# Designing a minibinder against a Streptomyces STAS domain-containing protein

The target is a STAS domain-containing protein from Streptomyces.

Target sequence: MENPTNAGTDQVLETNEPRFCVVPRTDRGISILRLSGDLDLTTVPLLMEAVNAAVHAEGRQRIVFDCTGLAFCDSSGLNFFLQLHKDADRTDGFVLAHVGTSFQGLLDLTGADQALTVTPDVDAALARLGPETI

Starting minibinder: SPSLEAKEYKAIEKKLADYLEKRIDEELPDNEELRELVREIREKIESKEALTEEEAKDISESLVELREKIEEAAQ

A model of the two together, with the target as the first chain:
Amino acid sequence: MENPTNAGTDQVLETNEPRFCVVPRTDRGISILRLSGDLDLTTVPLLMEAVNAAVHAEGRQRIVFDCTGLAFCDSSGLNFFLQLHKDADRTDGFVLAHVGTSFQGLLDLTGADQALTVTPDVDAALARLGPETI
Amino acid sequence: SPSLEAKEYKAIEKKLADYLEKRIDEELPDNEELRELVREIREKIESKEALTEEEAKDISESLVELREKIEEAAQ
């Protein structure tokens, strides 16, 4: 059961099925943002909000985007990650974990996987970002 | 580079249209209204050799609307 934290809003959210949802957690000092649904022109602002919250709450932050539930990503969604990569002051690095077939197709098509780091799962992403070295 | 180039925008919009058309074919094979909508979007994409960011935004709005109609129809 999800508890909304946006008390004070005038809007009734009772029956809306979210097109896009971000569930944050922290593991070993790294923010893990679990994405579900569609990342597109209209939902990118929700992801931007979640990244801003993670950065403000933790200072500069390493981030894993857990894409397990990410069903759709358009050019606006891809551009968000490319802009985040360019903004070296926003995060201490980020990784895309568990990228689905559709989003992988966009990464391949554009060559964006040469700029963005992709791992098969969250554990691999954490290993890539963590202080531990082998 | 951190931003998409005009040729990349066109390729992305084409691939997204292909993805949505495949969903229609698999989930809603009898829905000709949705097929016509995807054809109209493809024609916008193909009418230009490359897309500016603003043109890609306009097409993306159409794709989002199509995506929403697919979800409504599929329930």

Every structure and binding outcome here is a computed prediction, and none has been measured in an experiment.

## 1. Mutant A11I

Problem: What is the predicted effect of A11I on binding?

Solution: Decline. Ala11, in the binder's first helix, rests against target Leu109, but with isoleucine the complex cannot be placed confidently. A side chain that branches so near the backbone may fit poorly here. The starting design remains the parent sequence.

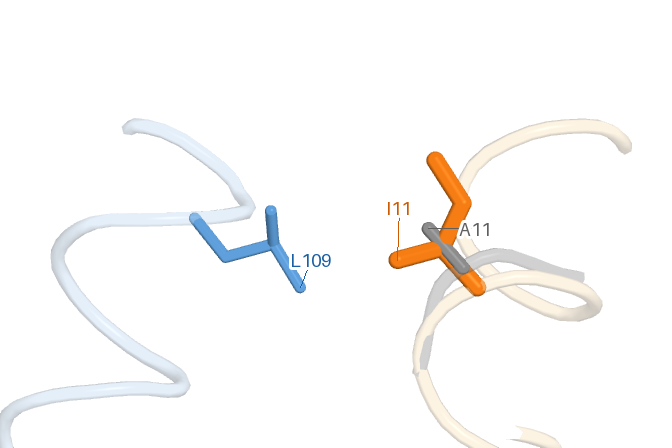
A11I beside target Leu109, with the old side chain gray, the new one orange and target residues blue, as in all the close-ups. The close-ups each come from a single predicted structure, whose polar contacts are dashed; only those that persist from model to model count as bonds in the text.

## 2. Mutant L4S

Problem: Would ordering L4S be expected to give us a better binder?

Solution: No, a worse one, so we pass. Leu4, in a loop near the binder's N-terminus, lies against target Leu82. The mutant has no reliable pose, perhaps because small, polar serine cannot replace that hydrophobic contact.

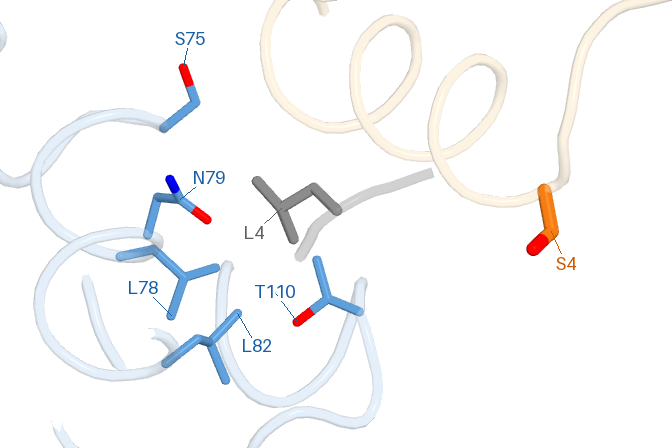
L4S laid onto the earlier pose, near target Leu78, Asn79 and Leu82.

## 3. Mutant A11M

Problem: Would you keep A11M or drop it?

Solution: Either way; predicted binding hardly shifts. Methionine touches target Leu109 just as alanine does. Its flexible, unbranched chain apparently fits where isoleucine does not, but reaches no new partner. Ala11 stays.

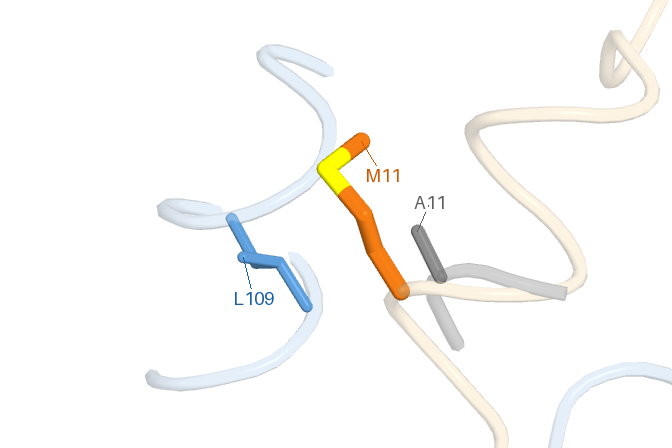
A11M next to target Leu109.

## 4. Mutant K15Y

Problem: After K15Y, does predicted binding go down?

Solution: No, it rises sharply. Lys15, in the binder's first helix, lies across Gly105, Leu106 and Leu109 of a target helix. Tyrosine keeps those contacts and adds a hydrogen bond to the backbone of target Ser102. An uncharged ring probably suits this nonpolar surface, with the hydroxyl anchoring its tip. This mutant becomes the parent sequence.

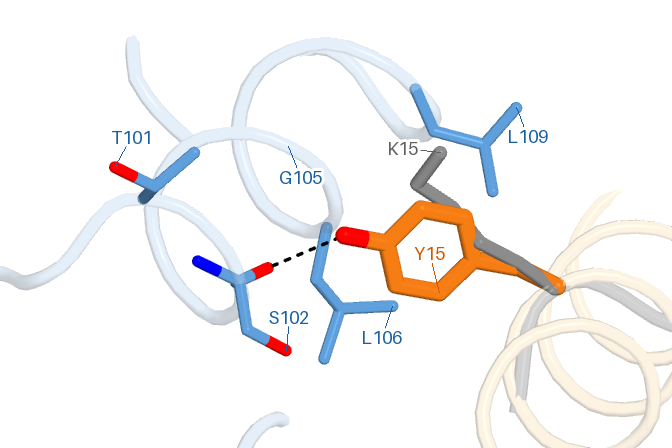
K15Y with target Ser102, Gly105, Leu106 and Leu109.

## 5. Mutant Q75R

Problem: Does Q75R damage binding in the model?

Solution: It doesn't; predicted binding is stable. Neither glutamine nor arginine at the binder's C-terminus makes a lasting contact with the target, so the added charge seems to have little to act on. We retain Gln75.

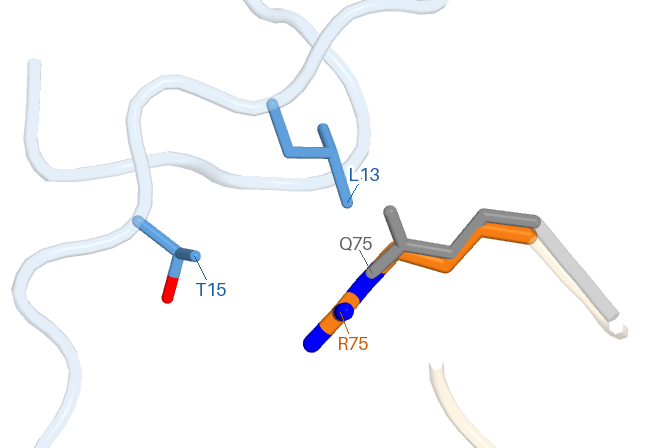
Q75R with target Leu13 and Thr15, the old binder laid onto the new pose.

## 6. Mutant I12Q

Problem: Does I12Q weaken or strengthen the binder's predicted grip?

Solution: It weakens it greatly, and is discarded. From the binder's first helix, Ile12 nestles against target Ser75, Leu106 and Thr110. With glutamine, no dependable arrangement emerges. The likely cost is a polar amide in a spot that favors hydrophobic packing.

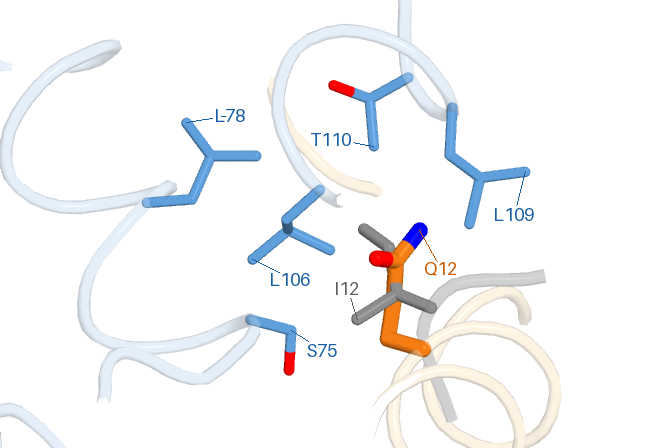
I12Q among target Ser75, Leu106 and Thr110.

## 7. Mutant E8L

Problem: What verdict describes the computed effect of E8L on binding?

Solution: Decline, and a steep one. Glu8, in the binder's first helix, only grazes target Thr110, yet leucine leaves the pose uncertain. So faint a contact does not explain the loss, though the position may prefer a polar side chain. Glu8 stays.

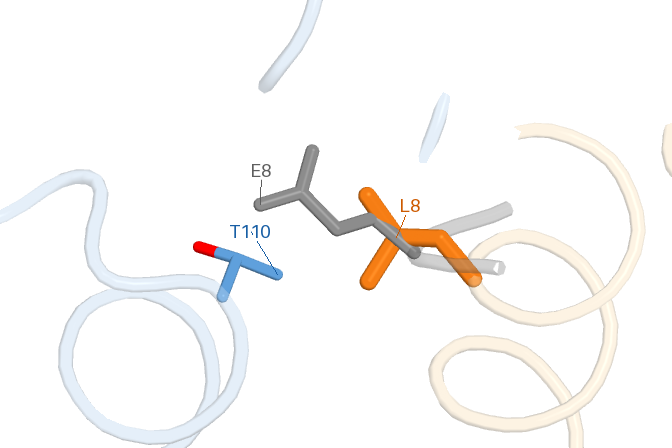
E8L beside target Thr110.

## 8. Mutant L4K

Problem: If we order L4K, should we expect a better binder?

Solution: No, a much worse one. In the parent sequence, Leu4 touches target Ser75 and Leu82, whereas the lysine mutant finds no convincing pose. Lysine has length, but its charged tip is presumably a poor neighbor for Leu82. We retain leucine.

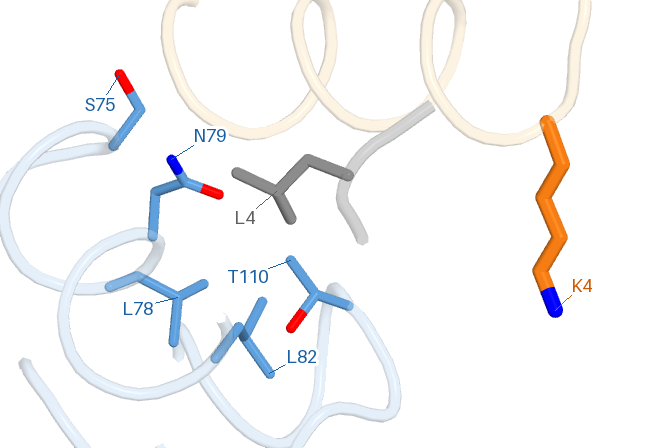
L4K laid onto the earlier pose, near target Ser75 and Leu82.

## 9. Mutant Y15T

Problem: Should Y15T be kept or dropped?

Solution: Drop it; predicted binding suffers badly. Tyr15 covers target Gly105, Leu106 and Leu109 while hydrogen bonding to the Ser102 backbone. With threonine, the docking becomes unreliable. It too has a hydroxyl, but is probably too short to cover that surface or reach that backbone.

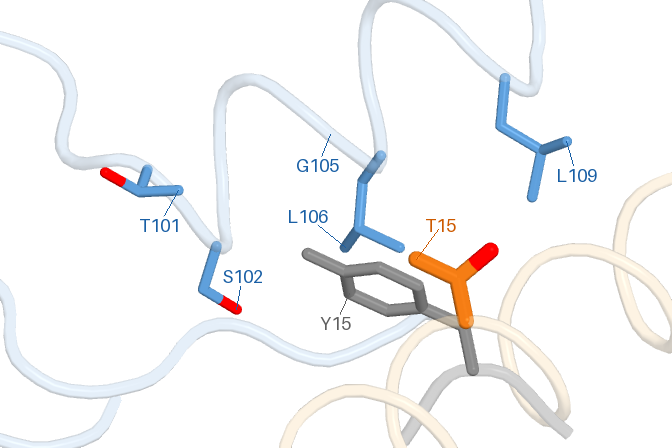
Y15T facing target Ser102, Gly105, Leu106 and Leu109.

## 10. Mutant Y19V

Problem: Does modelled binding fall after Y19V?

Solution: No, it goes up. Tyr19, in the binder's first helix, leans on target Phe72, while valine merely brushes target Ser102. Meanwhile, binder Tyr15 gains packing against Ser102. The swap may let Tyr15 settle better, although valine's own contacts do not account for the improvement. This mutant is now the parent sequence.

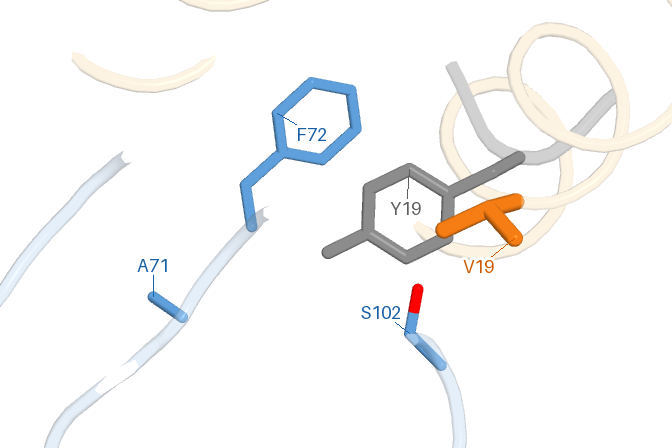
Y19V near target Phe72 and Ser102.

## 11. Mutant R67N

Problem: Assess whether R67N harms predicted binding.

Solution: It does, so we reject it. Arg67, in the binder's third helix, lies against target Asp38 and Phe72 and forms a salt bridge with Asp38. Shorter, neutral asparagine offers only a hydrogen bond to Asp38. Binder Glu71 also ends up near that aspartate, like charge against like, and binder Leu4 loses a contact with target Asn79. Both reach and charge plausibly matter at this acidic spot.

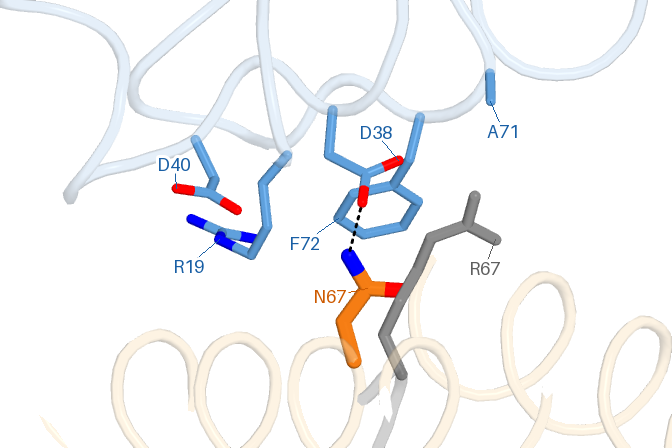
R67N with target Asp38 and Phe72.

## 12. Mutant Y15F

Problem: Is the modelled grip weaker or stronger with Y15F?

Solution: Far weaker, and Tyr15 stays. Phenylalanine still covers target Gly105, Leu106 and Leu109, but loses both the hydrogen bond and the packing at Ser102. A new contact between binder Lys57 and target Leu41 does not compensate. Since the swap removes only a hydroxyl, that group appears central to tyrosine's advantage.

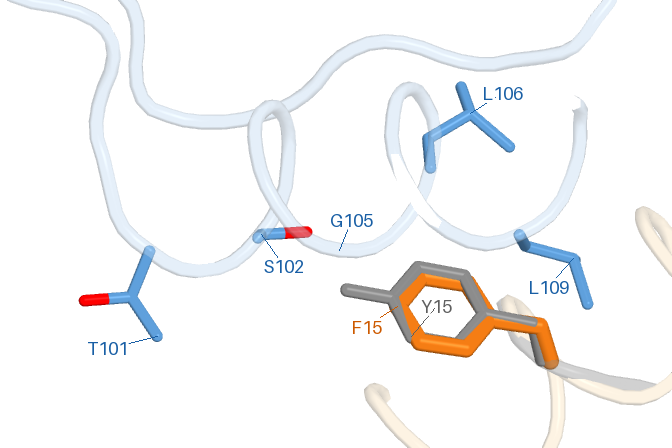
Y15F against target Ser102, Gly105, Leu106 and Leu109.

## 13. Mutant R67K

Problem: Give a verdict on the predicted binding consequence of R67K.

Solution: Decline. Lysine preserves the salt bridge to target Asp38 and the packing against Asp38 and Phe72. Elsewhere, binder Lys57 gains target Leu41, but binder Tyr15 loses its packing on Ser102 and binder Glu68 loses contact with target Arg19. Charge alone seems insufficient; arginine's broad, flat tip may hold the partners in better alignment. We retain Arg67.

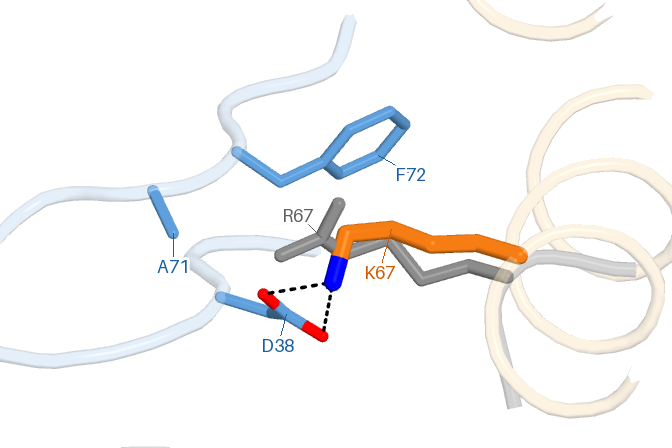
R67K beside target Asp38 and Phe72.

## 14. Mutant V64I

Problem: Going by the predictions, would ordering V64I give us a better binder?

Solution: Yes, a better one. In the binder's third helix, both valine and isoleucine rest against Asp40 in a target loop. The mutant adds contact between binder Lys57 and target Leu41, while binder Leu4 loses Asn79. The Lys57 contact also appears in poorer mutants, so a snugger fit from the extra carbon may be the better explanation. This mutant becomes the parent sequence.

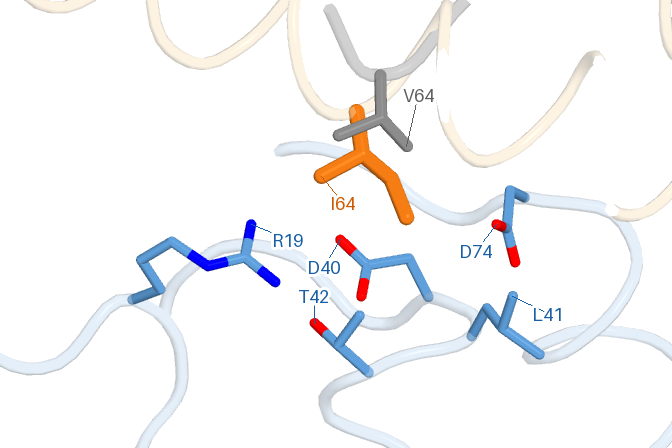
V64I near target Asp40 and Leu41.

## 15. Mutant V19F

Problem: Do we keep V19F or drop it?

Solution: Either would do; computed binding is about the same. Valine scarcely reaches target Ser102, whereas phenylalanine presses against both Ser102 and Phe72. The extra contact brings no clear benefit, but the ring is tolerated, so bulk alone is unlikely to explain tyrosine's poorer showing here. Val19 stays.

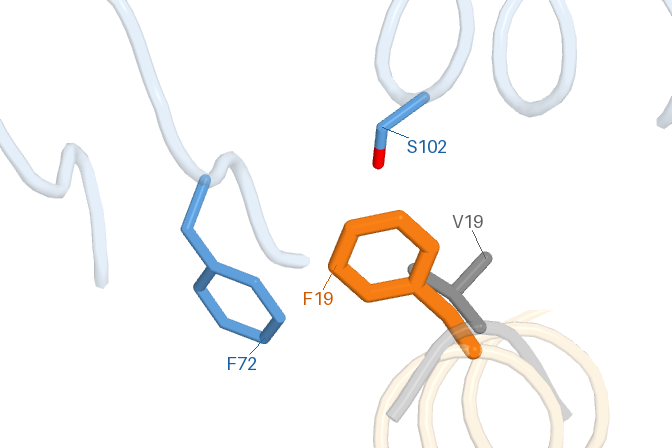
V19F with target Phe72 and Ser102.

## 16. Mutant E8Q

Problem: With E8Q, is predicted binding going down?

Solution: No, it stays level. Glutamine turns glutamate's glancing contact with target Thr110 into a hydrogen bond to its backbone, perhaps merely replacing a bond to water. Alongside E8L, this suggests that polarity or shape matters here more than charge. We retain Glu8.

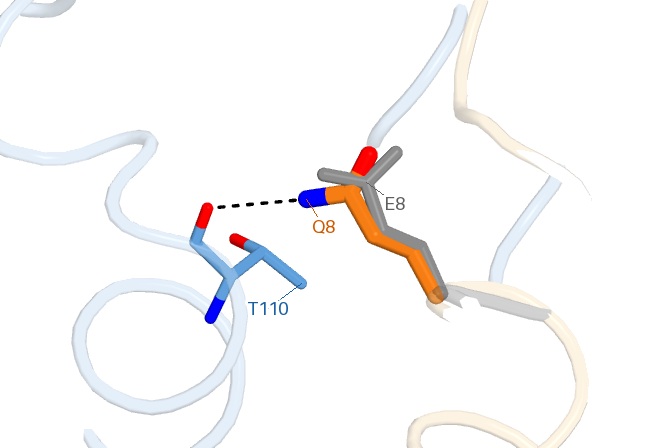
E8Q next to target Thr110.

## 17. Mutant L4P

Problem: Judge whether L4P damages computed binding.

Solution: It does, and we discard it. Leucine reaches target Leu82, but proline holds no steady contact, and binder Tyr9 also loses target Ser75. Together with serine and lysine, this suggests that the position needs a nonpolar side chain with enough reach.

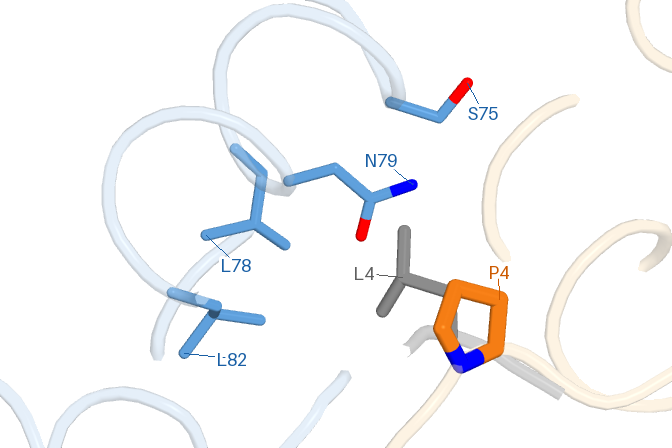
L4P near target Ser75 and Leu82.

## 18. Mutant L20M

Problem: Does L20M loosen or tighten the predicted grip?

Solution: Neither; it is essentially unchanged. Leucine and methionine both meet target Phe72 from the binder's first helix. Being hydrophobic and similar in size, they probably serve that ring equally well. Leu20 stays.

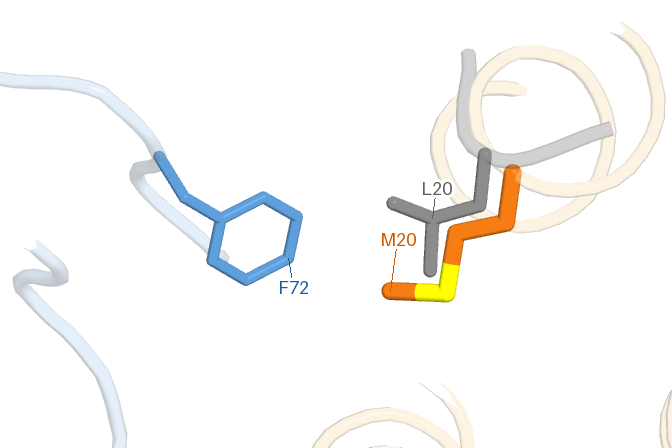
L20M beside target Phe72.

## 19. Mutant L16Q

Problem: What does L16Q do to predicted binding?

Solution: Decline, by a wide margin. Leu16, in the binder's first helix, sits against target Phe72 and Asp74. Glutamine keeps both contacts and adds a hydrogen bond to the backbone of target Cys73, but binder Leu20 loses Phe72. The new bond apparently cannot repay the disturbed hydrophobic packing around that ring. We retain Leu16.

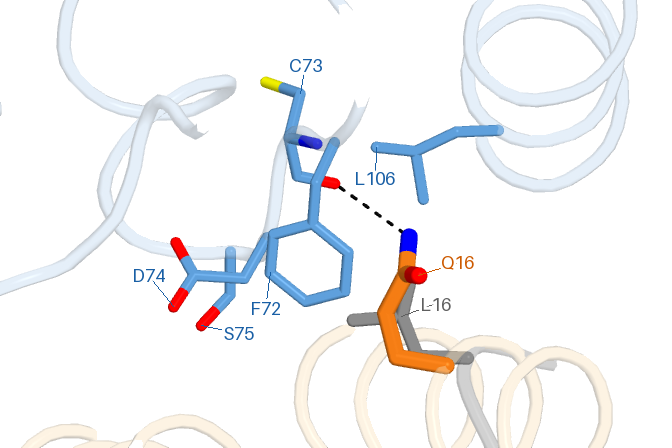
L16Q with target Phe72, Cys73 and Asp74.

## The resulting design

The best design carries K15Y, Y19V and V64I. It is predicted to bind far better than the starting minibinder, with a confidently modelled interface.

Final sequence: SPSLEAKEYKAIEKYLADVLEKRIDEELPDNEELRELVREIREKIESKEALTEEEAKDISESLIELREKIEEAAQ

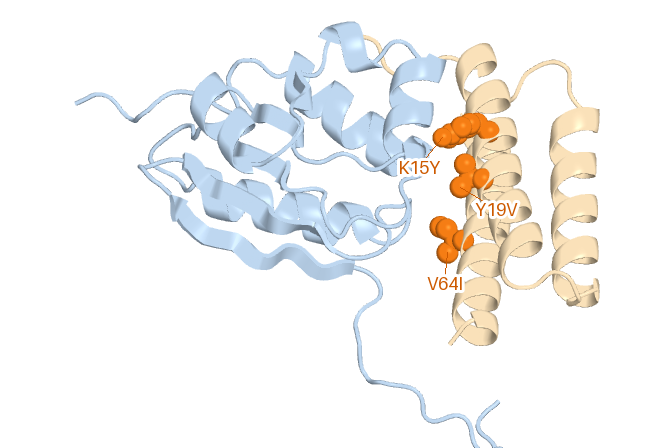
The final complex, with the target pale blue, the binder pale orange and the side chains that differ from the start as orange spheres.

## What this target wants from a binder

Along the binder's first helix, the predictions favor hydrophobic packing with a well-placed polar anchor. Tyr15 covers target Gly105, Leu106 and Leu109 and hydrogen bonds to the Ser102 backbone, so it needs both ring and hydroxyl. Ile12 meets target Leu106 and Thr110, while Leu16 and Leu20 meet Phe72. In the preceding loop, Leu4 reaches target Leu82. Binder Tyr9 and Glu13 contact target Ser75, though neither is tested by a swap.

On the third helix, the predictions favor Ile64 against target Asp40, and Arg67 against Asp38 and Phe72. Also untested are binder Lys57 and Glu61, which touch target Leu41, and Glu68, which forms a salt bridge with target Arg19.

The modelled binder has some freedom: glutamate or glutamine at 8, alanine or methionine at 11, valine or phenylalanine at 19, leucine or methionine at 20, and glutamine or arginine at 75. The predictions argue against polar residues or proline at 4, leucine at 8, isoleucine at 11, glutamine at 12 or 16, and replacing Tyr15 or Arg67, even with a close chemical relative.